# Shaping a minibinder against Immunity protein 22

The target is Immunity protein 22 of a polymorphic toxin system from Actinomycetes, possibly a single domain of it.

Target sequence: MGASGWEYVTPFEGTVEESLKALHAQVFEEEYGDDDTYGSLAELWEDDEFMGEEGTHTILDIGRVVHSTAAPSDHDAQDHGTLRPLAPDRVRHHFGTEHPTPDQFHETVTRAHASLADGHGPGGTLLDECRMRWTGLYVVLHTGAEPSHLGIFGFSGD

Starting binder: RDRIRFQFYFRNDDDLRNSDNIVEVRFDDGVVVEAPYRFGDDGATVVVPHPRYFVVLYFDEDGRLVDYVVYRRRR

The two are predicted to dock like this:
């Protein structure tokens, strides 16, 4: 039992895939840069027992972008470890716009955490949109009229 | 493996529905937090603050921990 929730805001690198790759490199260095066990992210990901049984409890547990708003399924092994877009109508629901800013994403995550701490929230926070552990969702964030960042959130399980 | 671990104890586990009940949570980094809780018909949800995290504990109506989620506090 148990899970870890995680959230990131990372620069947009032209595509979601390149942005995720850059975030992976950053998080690997932060979490494993001083650890002699793995010399590279590839070596970490080749440790099938660790990755399959425990995982990193970070975005490093998510290895593939899926360009579909269809919900992932626990019965489909290929849906494990995937990052998907939050559907545009859900983005509008949580942020009041389909083009939220990095500050709006941060504020909304902060409200989601405060709702959990208060115990009186009506439910249905941004974070509740991710309904399958070992998956995540992304939102393209804008500065002015241009994409500038990704907001990423999800969970790693036990 | 750098996941935070914790243990919990009910102060008065003979009567979990008593309004004065407290859960004490001891984290493996030495932090101890006391949180009041109130059981309903479906159990209890308890949010436990920590300087670097916060933890949401889900208890069933018998006081068994059935799930938890750890969030890392940001900036």
């Amino acid at each position: 039992m148990g899970a870890s929730g995680w959230e990131y805001v990372t620069p947009f690198e032209g595509t979601v895939e390149e942005s995720l790759k850059a975030l992976h490199a950053q998080v690997f260095e932060e979490e494993y840069g001083d650890d002699d066990t793995y010399g590279s992210l590839a070596e970490l990901w080749e440790d099938d027992e660790f990755m399959g049984e425990e995982g990193t409890h970070t975005i490093l547990d998510i290895g593939r972008v899926v360009h579909s708003t269809a919900a992932p399924s626990d019965h489909d092994a290929q849906d494990h470890g995937t990052l998907r877009p939050l559907a545009p109508d859900r983005v509008r629901h949580h942020f009041g716009t389909e083009h939220p800013t990095p500050d709006q994403f941060h504020e909304t995550v902060t409200r989601a955490h405060a709702s959990l701490a208060d115990g009186h929230g009506p439910g249905g926070t941004l974070l509740d949109e991710c309904r399958m552990r070992w998956t995540g969702l992304y939102v393209v964030l804008h500065t002015g009229a241009e994409p500038s960042h990704l907001g990423i959130f999800g969970f790693s399980g036990d | 493996r750098d996941r935070i671990r914790f243990q919990f104890y009910f102060r008065n586990d003979d009567d979990l529905r008593n309004s004065d009940n407290i859960v004490e949570v001891r984290f493996d980094d030495g932090v101890v937090v006391e949180a009041p809780y109130r059981f309903g018909d479906d159990g209890a949800t308890v949010v436990v603050p920590h300087p670097r995290y916060f933890v949401v504990l889900y208890f069933d109506e018998d006081g068994r921990l059935v799930d938890y989620v750890v969030y890392r506090r940001r900036r």

Every structure here, like every gain, loss or tie, is a computational estimate rather than a measurement.

## The binder's sheet and N-terminal loop

Problem: How does a candidate with the binder replacement p.Pro49His fare against the starting design?

Solution: It is predicted to fare better and becomes the parent, the design that new candidates build on. Pro49, in strand 4, has no lasting target contact, whereas histidine rests against target Ala117. Binder Phe54 also reaches Ala117, and binder Arg74 meets target Val109 and His113, so broader coverage of this helical surface may explain the gain.

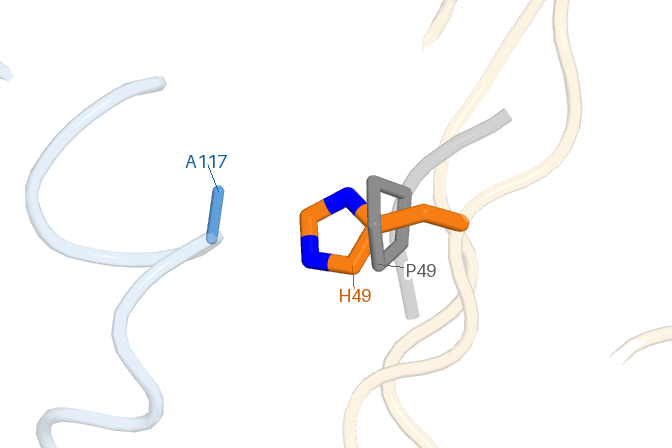
The p.Pro49His replacement beside target Ala117, with the old side chain gray, the new one orange and the target blue. The close-ups each come from a single predicted structure, whose polar contacts are dashed; the text counts only contacts that most of the models share.

Problem: Can p.Phe54Gln out-bind the parent?

Solution: No, it is predicted to fall short. Phe54, in binder strand 5, lies against target His113, Leu116 and Ala117, while glutamine only grazes the first two. A flexible polar amide is probably a poor cover for this largely nonpolar patch.

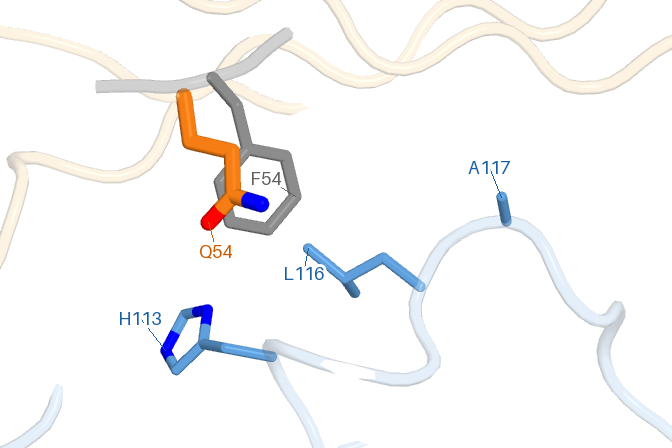
The p.Phe54Gln replacement with target His113, Leu116 and Ala117.

Problem: Is p.Arg1Lys likely to harm binding?

Solution: No, it is likely neutral, and the parent stays. The binder's first residue trades a salt bridge to target Asp35 for packing against target Tyr32. This loop tip seems to accept either long, positive side chain.

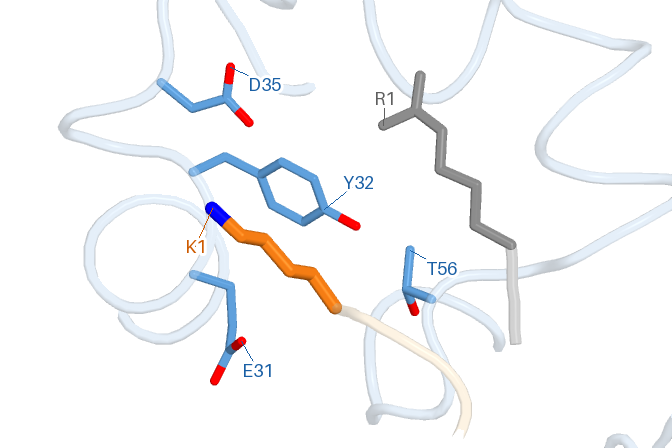
The p.Arg1Lys replacement, with the old binder overlaid on the new pose, near target Glu31, Tyr32, Asp35 and Thr56.

Problem: Does p.Asp2Arg lose affinity for the target?

Solution: No, it is predicted to gain affinity and becomes the parent. Asp2, in the same binder loop, has no stable partner, and arginine merely brushes target Glu54. That contact explains little, but swapping negative charge for positive may suit the acidic surroundings.

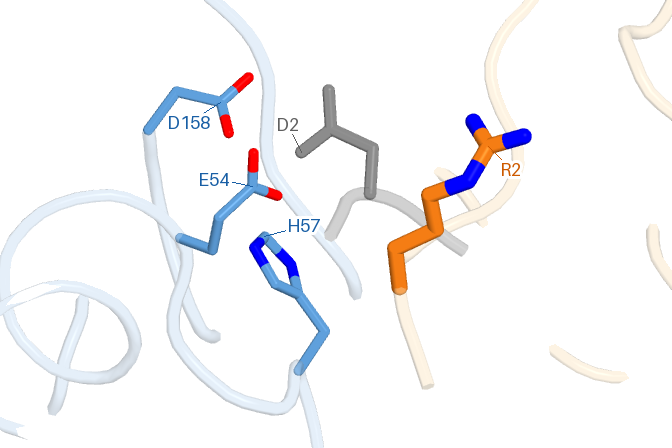
The p.Asp2Arg replacement near target Glu54, His57 and Asp158.

## Strand 6 and the residues around it

Problem: How do p.Arg5Asn and p.Val69Ala together fare against the parent?

Solution: They are predicted to fare worse. Binder loop residue 5 gives up its salt bridge to target Glu54. In strand 6, Val69 packs against target Ala3 and Phe155, but the smaller alanine scarcely reaches Ala3. Binder Arg72 also loses its salt bridge to target Glu31. This candidate cannot apportion the blame.

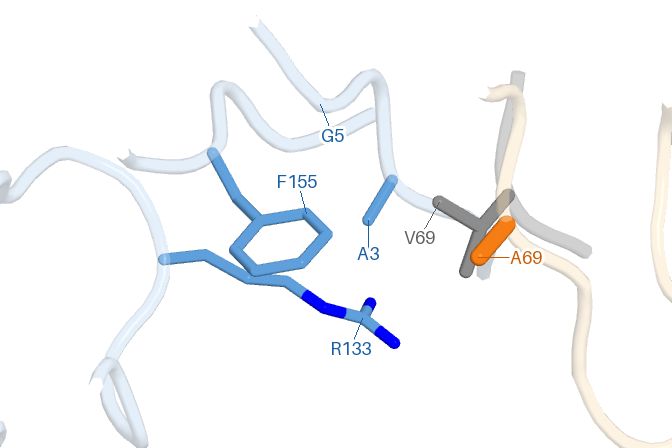
The p.Val69Ala replacement with target Ala3, Gly5, Arg133 and Phe155.

Problem: Can p.Val70Asn out-bind the parent?

Solution: No, a tie is predicted, so valine stays. Both residues pair their backbone with target Ala3 and Gly5, joining binder strand 6 to a target strand. Asparagine adds hydrogen bonds to target Ser4 and the Ala3 backbone, but these may only repay the cost of taking its amide out of water.

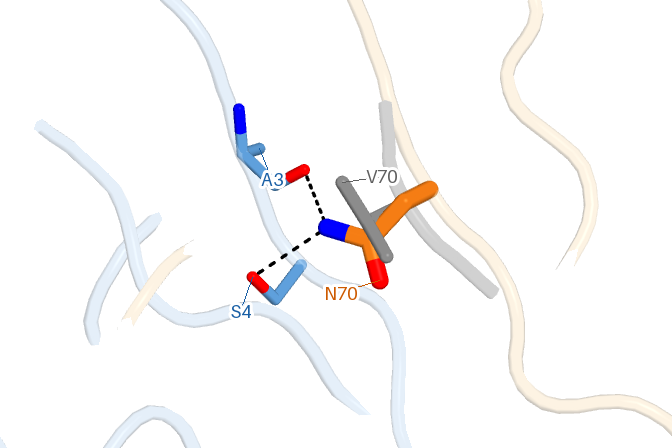
The p.Val70Asn replacement beside target Ala3 and Ser4.

Problem: Is p.Arg3Gln likely to harm binding?

Solution: Yes, it is likely harmful. Arg3, in the binder's N-terminal loop, leans on target His57 and forms a salt bridge with target Asp158. Neutral glutamine keeps only the His57 contact, which suggests that the charge pair matters.

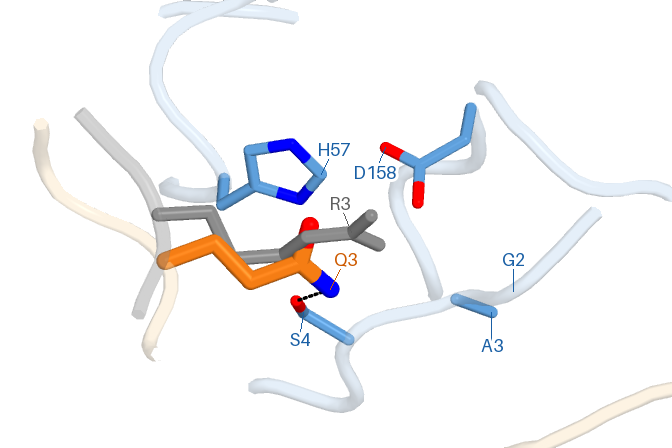
The p.Arg3Gln replacement with target Gly2, Ala3, Ser4, His57 and Asp158.

Problem: Does p.Tyr68Leu lose affinity for the target?

Solution: Yes, a loss is predicted. Tyr68, in binder strand 6, covers target Met1 and Gly2, pairs its backbone with Ala3 and hydrogen-bonds to Asp158. Leucine keeps only the Gly2 and Ala3 contacts. The bonds from binder Arg3 to target Asp158 and from binder Asp67 to the target Gly2 backbone also go, so tyrosine may organize this whole corner.

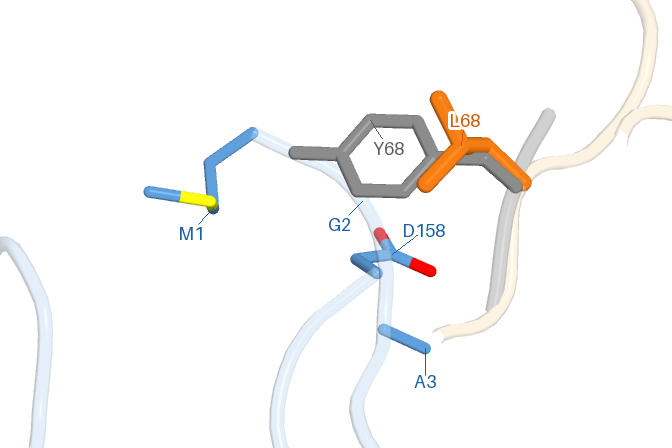
The p.Tyr68Leu replacement with target Met1, Gly2, Ala3 and Asp158.

Problem: How do p.Tyr68Val and p.Val70Ile together fare against the parent?

Solution: They are predicted to fare worse. Both positions keep their backbone pairing, but Val68 has none of tyrosine's side-chain contacts, and the same bonds from binder Arg3 and Asp67 disappear. The resemblance to the leucine candidate points toward position 68, although isoleucine's effect is not isolated.

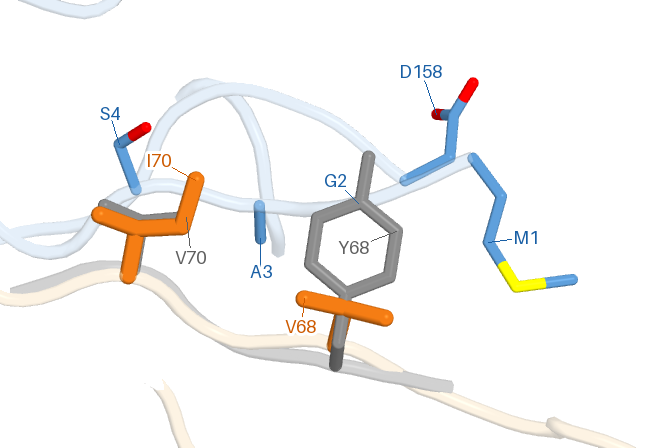
The p.Tyr68Val and p.Val70Ile replacements with target Met1, Gly2, Ala3, Ser4 and Asp158.

Problem: Can p.Tyr71Arg out-bind the parent?

Solution: No, it is predicted to fall far short. Tyr71, in binder strand 6, nestles against target His113, Leu116 and Phe155. With arginine, the complex cannot be placed reliably, so its contacts are unknown. A charged group is probably unwelcome among these aromatic and aliphatic neighbors.

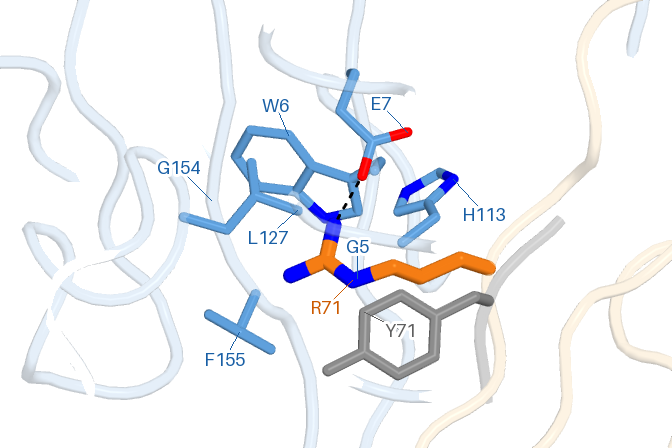
The p.Tyr71Arg replacement with target Gly5, Trp6, Glu7, His113, Leu127, Gly154 and Phe155.

Problem: Are p.Arg3Thr and p.Tyr68Arg together likely to harm binding?

Solution: Yes, they are likely harmful. Binder Thr3 still touches target His57, and binder Arg68 packs against target Met1 and Gly2, adding a hydrogen bond to the Met1 backbone. Yet neither holds target Asp158 as the parent's residues do, which plausibly outweighs the new bond. Either replacement could contribute.

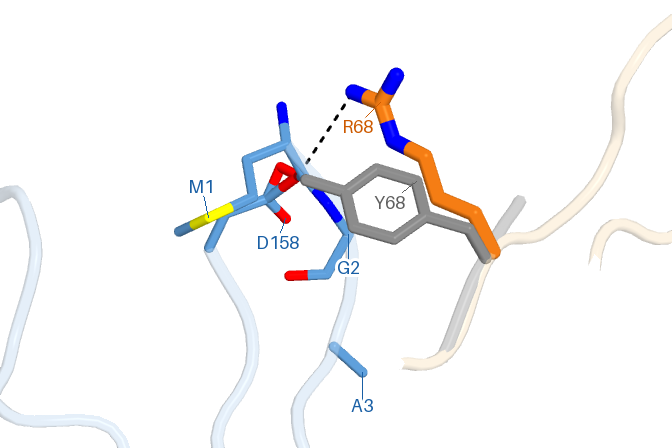
The p.Tyr68Arg replacement with target Met1, Gly2, Ala3 and Asp158.

Problem: Does p.Tyr71Asn lose affinity for the target?

Solution: Yes, and the predicted loss is large. Asparagine only skims target Gly5, Glu7 and His113, leaving Leu116 and Phe155 behind. Binder Val69 and Arg74 shed contacts too. Since both a short neutral residue and a long charged one do badly, this site appears to need the ring's broad nonpolar face.

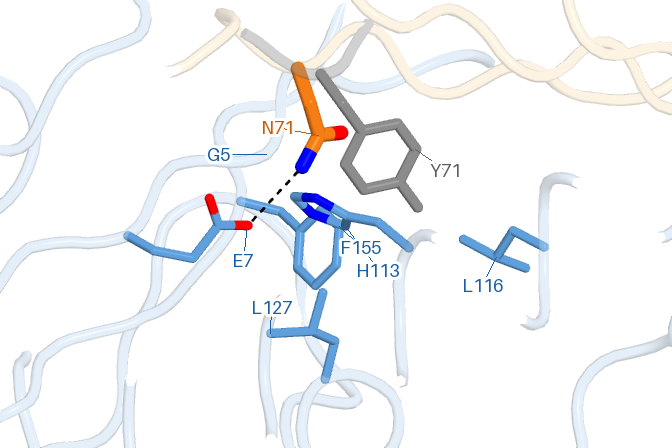
The p.Tyr71Asn replacement with target Gly5, Glu7, His113, Leu116, Leu127 and Phe155.

Problem: How do p.Phe8Ile and p.Val66His together fare against the parent?

Solution: They are predicted to fare better, and both enter the parent. Position 8, in binder strand 1, stays off the target, while position 66, in strand 6, only grazes target Met1 before and after. Elsewhere, binder Arg3 gains a hydrogen bond to target Ser4, and binder Thr45 and Tyr58 meet target Gly119 and Pro122, respectively. The benefit may be indirect, and neither replacement can claim it alone.

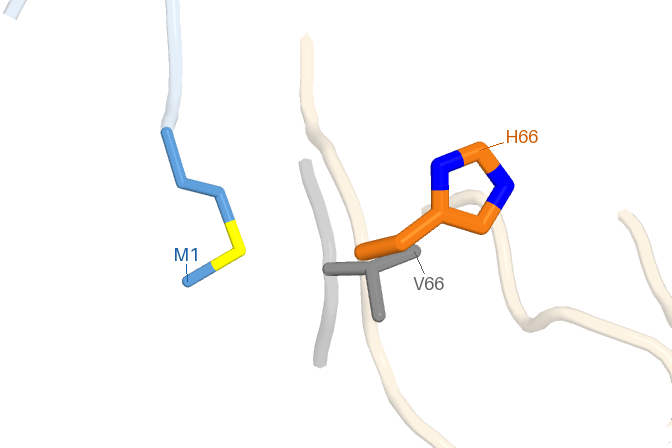
The p.Val66His replacement near target Met1.

## The binder's aromatic residues and loops

Problem: Can p.Tyr58Asn out-bind the parent?

Solution: No, it is predicted to fall short. Tyr58, in binder strand 5, rests on target Pro122, while asparagine finds no lasting partner. Aromatic rings pack well against proline, so losing that pairing may be the cost, although binder Asp67 also releases the target Gly2 backbone.

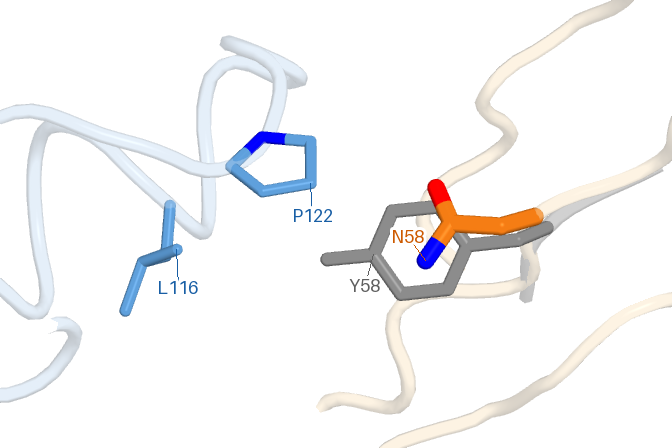
The p.Tyr58Asn replacement with target Leu116 and Pro122.

Problem: Are p.Ile4Val and p.Phe10Tyr together likely to harm binding?

Solution: No, they are likely neutral, and neither is kept. Both are conservative changes in binder loops, with no sustained target contact before or after. Binder Arg2 gains a salt bridge to target Asp35 and binder Arg3 loses its bond to target Ser4, among shifts with no apparent net effect.

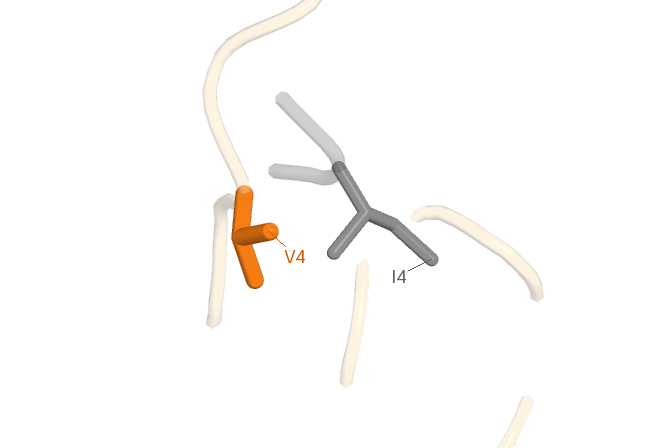
The p.Ile4Val replacement, with no target residue close enough to draw.

Problem: Does p.Phe54Ser lose affinity for the target?

Solution: Yes, a large loss is predicted. Serine retains none of the ring's packing against target His113, Leu116 and Ala117, and several contacts of the binder's N-terminal loop vanish too. Together with the glutamine result, this suggests that the patch needs both bulk and nonpolar surface.

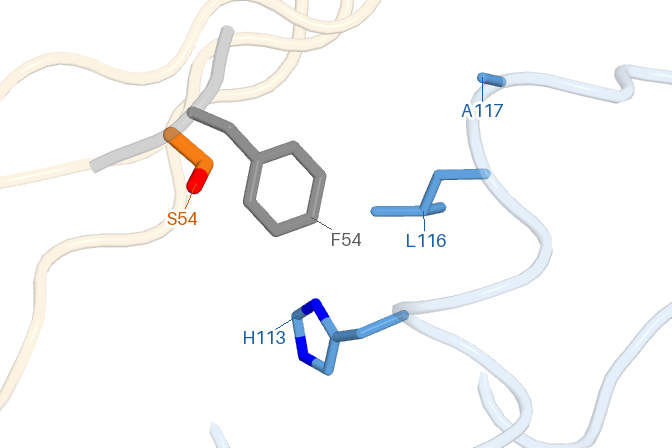
The p.Phe54Ser replacement with target His113, Leu116 and Ala117.

Problem: How does p.Arg5Gly fare against the parent?

Solution: It is predicted to fare about equally, so arginine stays. Glycine removes the binder's salt bridge to target Glu54, which therefore seems dispensable. That hints that p.Val69Ala drove the earlier paired loss, though that candidate had asparagine at position 5 and a different parent.

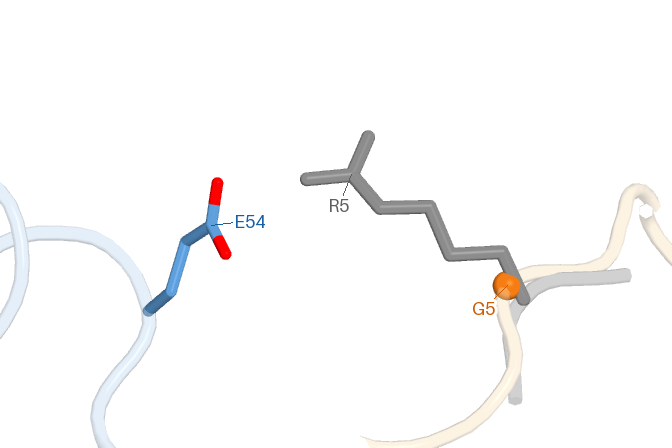
The p.Arg5Gly replacement near target Glu54.

Problem: Can p.Tyr68Arg, on its own, out-bind the parent?

Solution: No, it is predicted to fall short. Of tyrosine's contacts, arginine keeps only the backbone pairing with target Ala3. Its positive charge does not win it a bond to target Asp158. As in every candidate lacking Tyr68, binder Asp67 lets go of the target Gly2 backbone, suggesting that the ring and its hydroxyl steady the target's N-terminus.

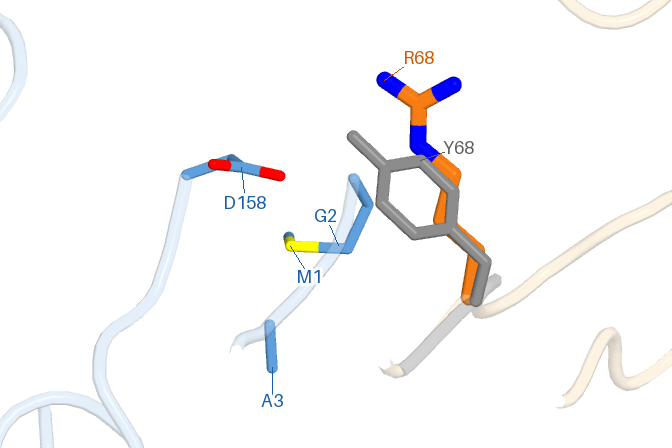
The p.Tyr68Arg replacement with target Met1, Gly2, Ala3 and Asp158.

## What the target wants from a binder

The best design carries p.Asp2Arg, p.Phe8Ile, p.Pro49His and p.Val66His. It is predicted to bind far better than the start, with a confidently modeled interface.

Final binder: RRRIRFQIYFRNDDDLRNSDNIVEVRFDDGVVVEAPYRFGDDGATVVVHHPRYFVVLYFDEDGRLHDYVVYRRRR

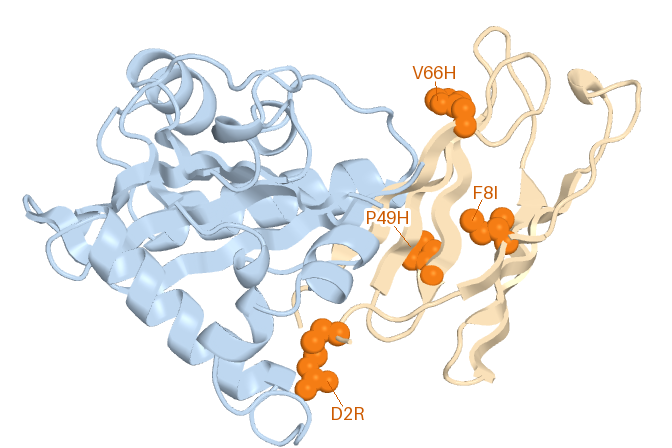
The final complex, with the target pale blue, the binder pale orange and side chains that differ from the start as orange spheres.

The predictions favor a binder strand that pairs with target Ala3 and Gly5 through the backbone of positions 68 and 70. Binder Tyr68 is preferred over leucine, valine or arginine, probably because it both covers target Met1 and Gly2 and bonds to Asp158. Binder Arg3 supplies a favored positive charge to that same aspartate. Binder Val69, against target Ala3 and Phe155, is tentatively worth keeping.

They also favor aromatic rings at binder positions 54 and 71, over the target surface formed by His113, Leu116, Ala117 and Phe155, with binder Tyr58 on target Pro122. Polar replacements at 54 and 71, and charge at 71, are the clearest things to avoid, since these positions produce the largest predicted losses.

At the margins, the predictions prefer histidine to proline at binder position 49 and arginine to aspartate at position 2, while positions 1, 5 and 70 each tolerate a change. An extra hydrogen bond or salt bridge does not reliably improve a candidate, so the aromatic packing and the bonds to target Asp158 come first.